Mutating a nanobody against Tim8 B

The target is mitochondrial import inner membrane translocase subunit Tim8 B.

Target sequence: MAELGEADEAELQRLVAAEQQKAQFTAQVHHFMELCWDKCVEKPGNRLDSRTENCLSSCVDRFIDTTLAITSRFAQIVQKGGQ

Starting nanobody, numbered sequentially along the chain: QVQLQESGGGLVQPGGSLTLSCAASGYTGNTIAMGWFRQAPGKENEGVAAIAFLNGDITYADSVKGRFTISRDNAKDTVYLRMNSLKPEDTAIYYCASASLDREDFPDGIYWGQGTQVTVSS

Modelled complex:
């Protein structure tokens, strides 16, 4: 078993942080997919046709765009003292 | 609906430290950012810190940069505010806030906790 040096420990911590960020992003997108499912999929368990895939993709894209806009505004409110 | 409960407030001497926590409960799946605001007696509400969930971006008010740290525990739906080098000017009621996205509605609402008192005095 190889012992971890200080540089190796720092690299491992960086890789773990990157995986956590990826996991957080993926979880949010999966949540958006769940929200979009009720709007785009008429029957559970059926195969996805191109119309349904396009509906889901567009719906998730709108949630991502709106999320980025709202979180940017929330940060601005914090920086400007609640205006 | 989301309910926010702050804790960790109290009395501390100048130069001291406190950590506030905010536990979110209810339907929290639509929460996309959380942050901290504060209101001192006779003053307007002001922002302190925010964290965006999608990309992890963190924002601080200039008055607290370098002294306060916001962090998030995804596993517990909890956000923390670590406050170091506290000053009498930091005395206020601290409120947790969350920004939430309605699944069909753009834009969405901000939910507020009831607040926790932080007092910095000798």
């Amino acid at each position: 078993m190889a012992e971890l040096g200080e540089a190796d420990e720092a690299e491992l911590q960086r890789l773990v942080a990157a995986e956590q960020q990826k996991a957080q992003f993926t979880a949010q997108v999966h949540h958006f997919m769940e929200l979009c499912w009720d709007k785009c999929v008429e029957k559970p368990g059926n195969r996805l046709d191109s119309r349904t895939e396009n509906c889901l993709s567009s719906c998730v894209d709108r949630f991502i765009d709106t999320t980025l806009a709202i979180t940017s505004r929330f940060a601005q409110i914090v920086q400007k003292g609640g205006q | 609906q989301v309910q926010l409960q702050e804790s960790g407030g109290g009395l501390v001497q100048p130069g001291g430290s406190l950590t506030l926590s905010c536990a979110a409960s209810g339907y929290t799946g639509n929460t996309i950012a959380m942050g901290w605001f504060r209101q001192a007696p006779g003053k307007e509400n002001e922002g302190v810190a925010a964290i965006a969930f999608l990309n992890g971006d963190i924002t601080y008010a200039d008055s607290v940069k370098g002294r306060f740290t916001i962090s998030r525990d995804n596993a517990k739906d909890t956000v923390y505010l670590r406050m170091n080098s506290l000053k009498p000017e930091d005395t206020a009621i601290y409120y947790c806030a969350s920004a939430s996205l309605d699944r069909e509605d753009f834009p969405d609402g901000i939910y507020w906790g009831q607040g926790t008192q932080v007092t910095v005095s000798s």

All structures and effects on binding here are computed predictions, not measurements.

Problem: What happens when the nanobody's CDR2 receives the mutation Ala52→Gln?

Solution: Predicted binding is sharply reduced, so the starting sequence remains the working design. Alanine rests against target Thr71, whereas the glutamine variant has no reliable placement. A long polar side chain probably cannot fit where a methyl group sat.

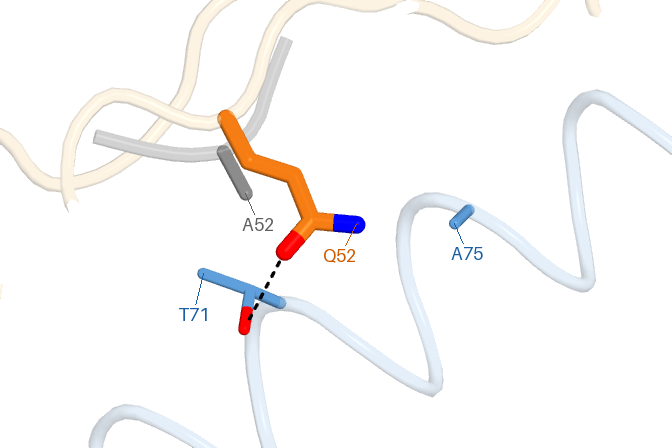
Ala52→Gln beside target Thr71 and Ala75, with the old side chain gray, the new one orange and target residues blue. Dashes in these pictures mark polar contacts in a single prediction; the text counts only contacts that most of the models share.

Problem: How does Leu101→Ala in CDR3 fare?

Solution: It comes out far behind in the prediction and is dropped. Leucine lies against target Phe32, Phe63 and Thr66, and with alanine the complex becomes uncertain. Shortening the side chain likely leaves this largely hydrophobic patch uncovered.

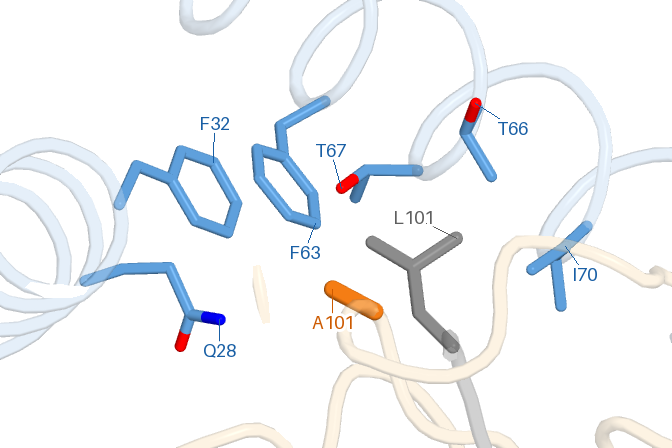
Leu101→Ala near target Phe32, Phe63 and Thr66.

Problem: What does Asp108→Tyr, also in CDR3, do?

Solution: The variant is predicted to bind much worse and is set aside. Aspartate has no consistent contact with the target, yet tyrosine leaves the docking unresolved. Contacts do not explain this, though the aspartate may help shape the loop.

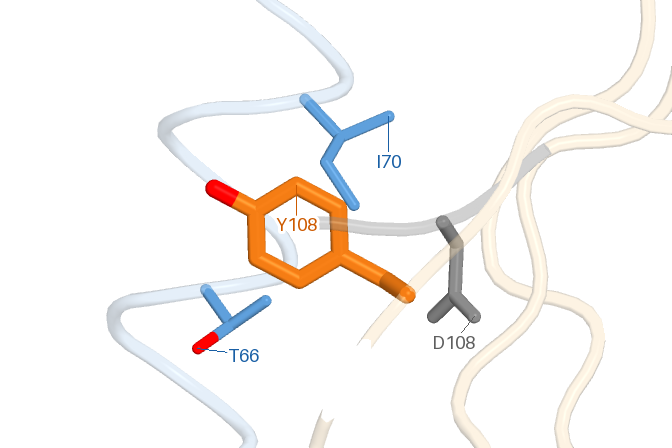
Asp108→Tyr with target Thr66 and Ile70.

Problem: What follows from Leu54→Val in CDR2?

Solution: Predicted binding is reduced, and leucine stays. It nestles among target Phe25, Gln28, Thr67 and Leu68, while the valine variant finds no dependable position. Valine is also hydrophobic, but may be too short to reach across this pocket.

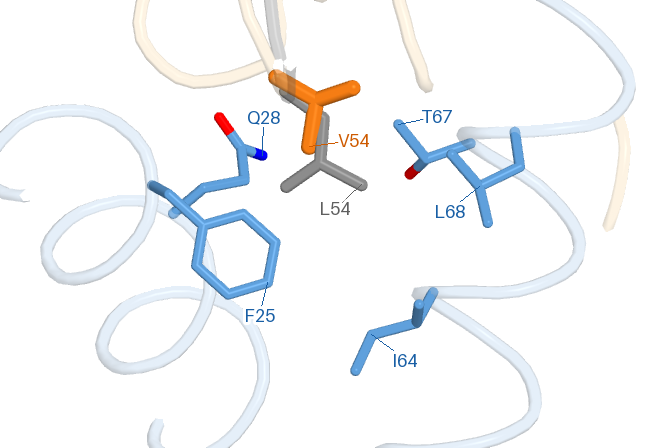
Leu54→Val among target Phe25, Gln28, Thr67 and Leu68.

Problem: How does Ala52→Leu in CDR2 compare with the working design?

Solution: It falls far behind in the prediction and is discarded. Alanine's fit against target Thr71 again gives way to an uncertain complex. Since polar glutamine and nonpolar leucine both fare badly, size is the likely obstacle.

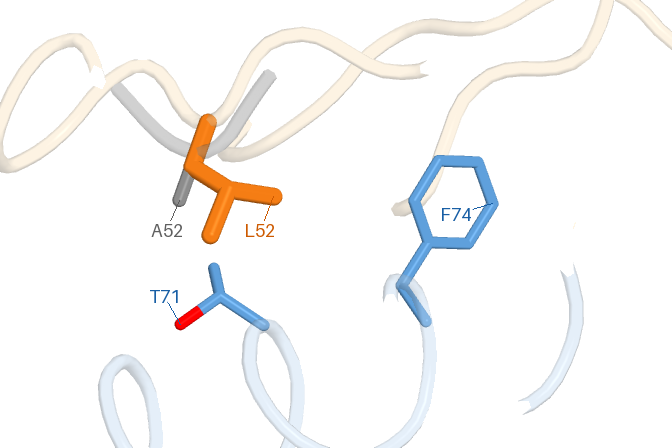
Ala52→Leu near target Thr71 and Phe74.

Problem: What is the effect of Gly29→Phe in CDR1?

Solution: Predicted binding is essentially unchanged, so the mutation is not kept. Glycine only grazes target His31. Phenylalanine lies against His31 and Leu35 and forms a backbone hydrogen bond to His31. There is apparently room here, but added contact need not bring a gain.

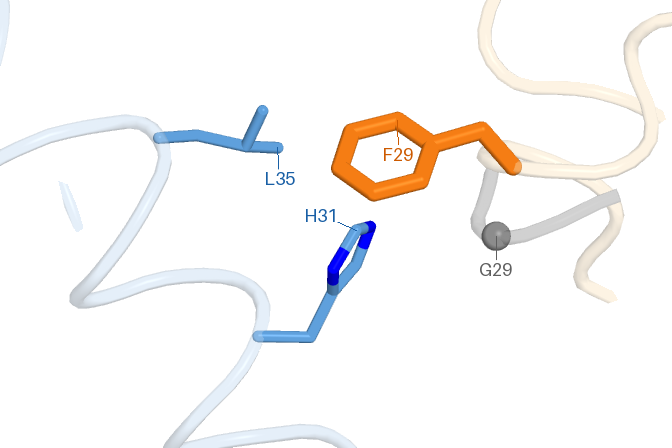
Gly29→Phe beside target His31 and Leu35.

Problem: And what of Gly29→Arg at the same position?

Solution: Predicted binding is improved, and this becomes the working design. In place of glycine's glancing touch, arginine leans on target His31, hydrogen-bonds to it and forms a salt bridge with target Glu34. A long polar side chain plausibly suits these polar neighbors. Elsewhere, nanobody Leu101 loses contact with target Thr66.

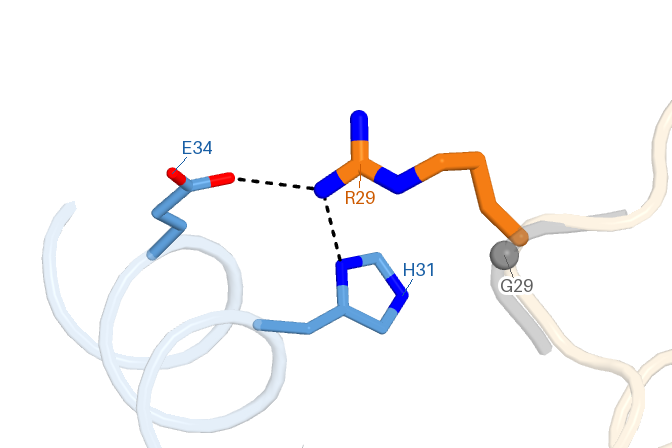
Gly29→Arg beside target His31 and Glu34.

Problem: With Arg29 in place, how does Leu54→Tyr in CDR2 fare?

Solution: It is predicted to bind worse and is not adopted. Tyrosine keeps leucine's contacts with target Phe25 and Leu68, but trades Gln28 and Thr67 for Thr71. Nanobody Leu101 regains target Thr66, while nanobody Phe106 loses target Ile70. The larger ring seems to sit differently in the pocket.

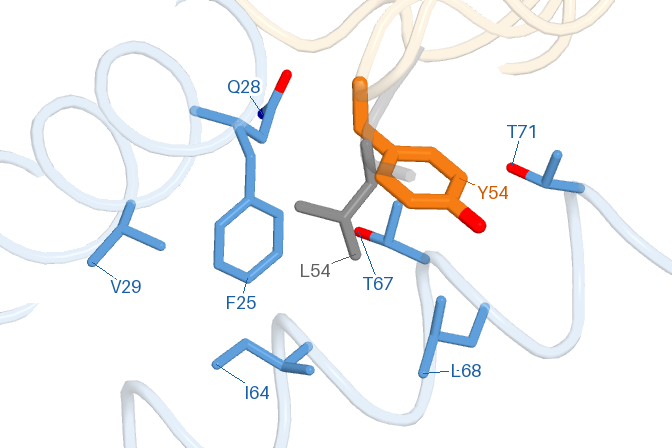
Leu54→Tyr among target Phe25, Gln28, Thr67, Leu68 and Thr71.

Problem: What comes of Ala97→Trp at the base of CDR3?

Solution: Predicted binding drops steeply, so alanine is retained. It sits against target Phe74, and the tryptophan variant cannot be placed with confidence. The bulky indole probably takes up space that the target's ring needs.

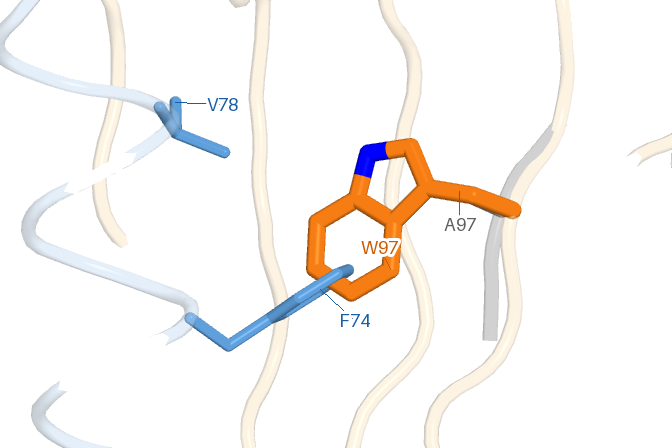
Ala97→Trp near target Phe74 and Val78, with the variant laid onto the earlier design's pose.

Problem: What does Leu54→Phe do in CDR2?

Solution: It comes out behind in the prediction, and leucine stays again. Phenylalanine preserves the contacts with target Phe25, Gln28, Thr67 and Leu68 and adds a backbone hydrogen bond to target Gln21, so the contacts alone do not explain the loss. Taken with valine and tyrosine, this suggests that leucine's particular size and shape matter.

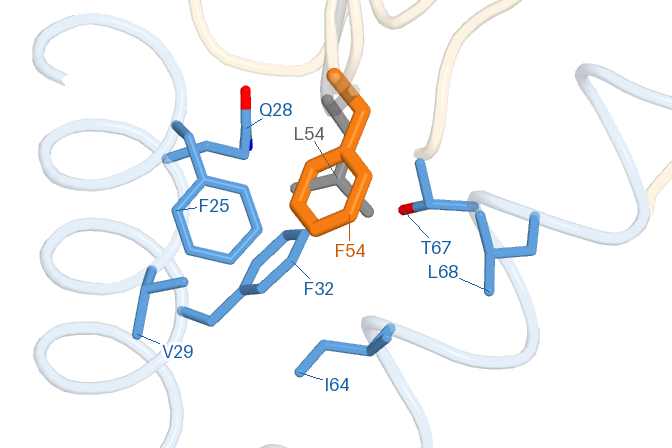
Leu54→Phe among target Phe25, Gln28, Thr67 and Leu68.

Problem: How does this round's CDR1 mutation, Ile32→Val, turn out?

Solution: The variant is predicted to bind better and becomes the working design. Valine touches target Thr67, Ile70 and Thr71 just as isoleucine does, and nanobody Leu101 recovers target Thr66. One carbon fewer may let the surfaces settle together more easily, although the contacts leave the cause open.

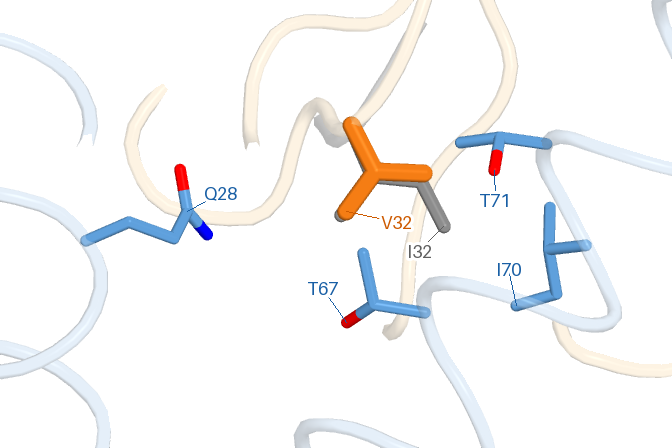
Ile32→Val against target Thr67, Ile70 and Thr71.

Problem: What happens with Pro107→Glu in CDR3?

Solution: The prediction stays about level, and proline is kept. It has no lasting target contact, whereas glutamate forms a salt bridge with target Arg73, and nanobody Thr59 picks up target Val78. Charge pairs exposed to water often contribute little, which may be the case here.

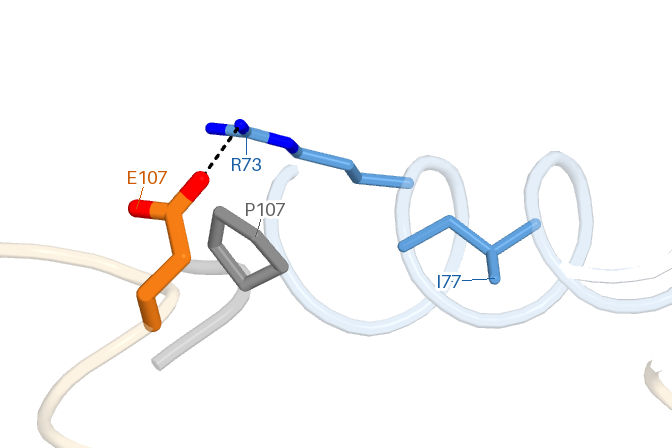
Pro107→Glu near target Arg73 and Ile77.

Problem: What about its CDR3 neighbor, with Phe106→Leu?

Solution: This comes out ahead in the prediction and is carried forward. Phenylalanine rests on target Ile70 and Arg73. Leucine keeps Arg73 and reaches Phe74 instead, while nanobody Glu104 takes up Ile70. The smaller hydrophobic side chain appears to fit the loop more comfortably along the target helix.

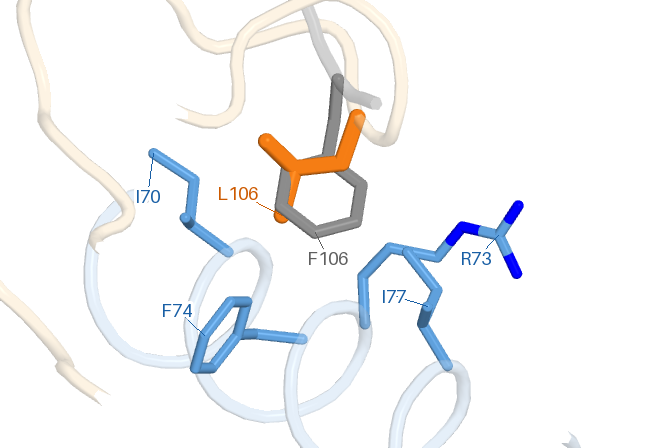
Phe106→Leu beside target Ile70, Arg73 and Phe74.

Problem: How does Leu106→Glu compare with this working design?

Solution: Predicted binding is reduced, so leucine remains. Glutamate gives up target Arg73 and Phe74 and finds no stable partner. The loop's contacts shift: nanobody Asp105 pairs with target Arg62 and nanobody Pro107 meets target Ile70, but nanobody Glu104 leaves target Thr66 and Ile70. Position 106 seems to need hydrophobic packing, despite the positive charge nearby.

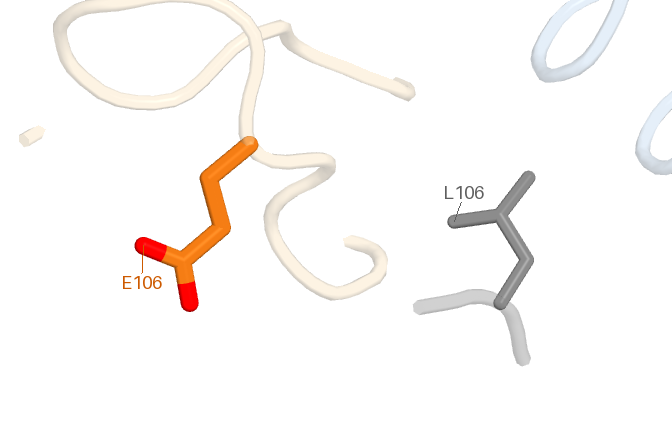
Leu106→Glu, with the old binder laid onto the new pose and no target residue close enough to be drawn.

Problem: What results from Gly35→Val at the end of CDR1?

Solution: The variant is predicted to bind far worse and is rejected. Glycine merely brushes target Phe74, while valine presses against it. Nanobody Thr59 gains target Val78, but nanobody Phe37 loses target Phe74 and Val78, and nanobody Val32 loses target Thr71. The added side chain probably wedges the surfaces apart.

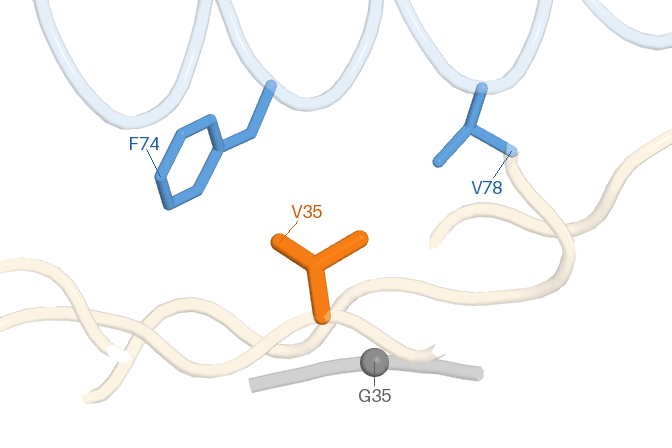
Gly35→Val near target Phe74 and Val78.

Problem: Where does Thr59→Asp in CDR2 leave the design?

Solution: It lands far behind in the prediction, and threonine stays. Threonine touches target Ala75 and Gln79, but aspartate keeps only Ala75. In CDR3, Glu104 loses target Thr66 and Ile70, and Leu106 loses target Arg73. A charge beside the target's alanine may be hard to accommodate, disturbing the wider fit.

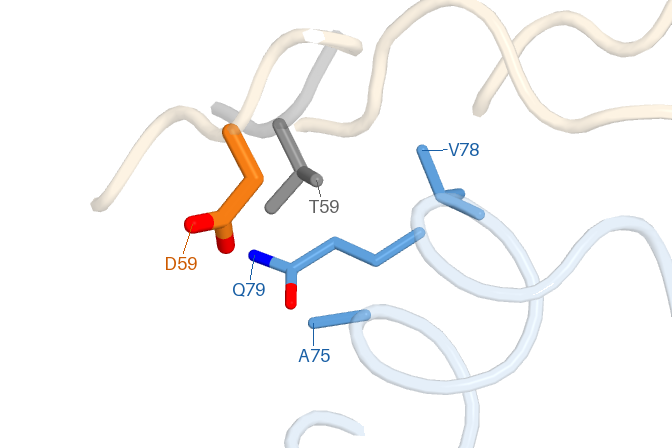
Thr59→Asp near target Ala75, Val78 and Gln79.

Problem: What is the effect of Arg29→Gln in CDR1?

Solution: Predicted binding is about the same, and arginine is kept. Glutamine still rests on target His31 and hydrogen-bonds to it, now through the backbone, but the salt bridge to target Glu34 disappears. That bridge therefore looks dispensable, and a long polar side chain beside His31 may be enough.

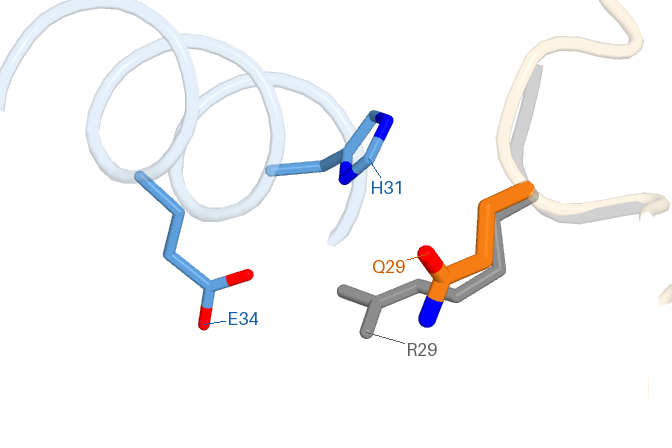
Arg29→Gln beside target His31 and Glu34.

The best design overall carries Gly29→Arg + Ile32→Val + Phe106→Leu. It comes out far ahead of the start in the prediction, with a moderately confident modelled interface.

Its sequence: QVQLQESGGGLVQPGGSLTLSCAASGYTRNTVAMGWFRQAPGKENEGVAAIAFLNGDITYADSVKGRFTISRDNAKDTVYLRMNSLKPEDTAIYYCASASLDREDLPDGIYWGQGTQVTVSS

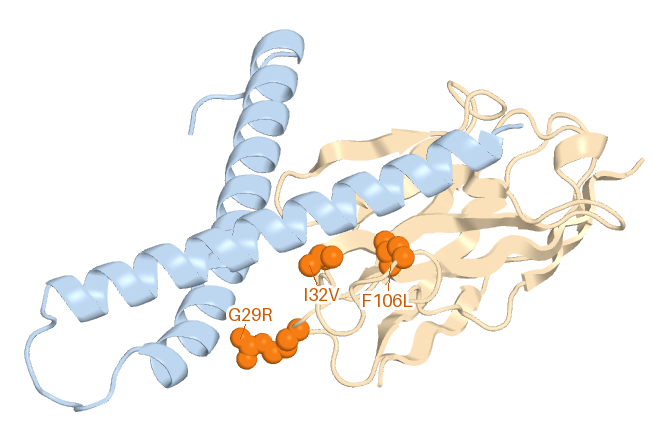
The whole final complex, with the target pale blue, the nanobody pale orange and the side chains that differ from the start as orange spheres.

Against Tim8 B, the predictions favor a close fit around the target's helices. Target Phe74 is the hub, surrounded by nanobody Ala33, Phe37, Ala50, Ala97, Ala99, Leu106 and Ile110. Nanobody Gly35 and Ala97 beside it, and Ala52 against target Thr71, are best left small.

Medium-sized aliphatic side chains are favored on the nanobody at 54 (leucine, by target Phe25 and Leu68), 101 (leucine, by target Phe32 and Phe63), 106 (leucine, by target Arg73 and Phe74) and 32 (valine, by target Thr67, Ile70 and Thr71). Position 29 suits a long polar residue, arginine or glutamine, facing target His31.

The predictions argue against bulk at nanobody positions 35, 52 and 97, shortening 54 or 101, aromatic rings at 54, acidic residues at 59 or 106, and tyrosine in place of Asp108. An extra contact or salt bridge is not by itself a sign of better predicted binding.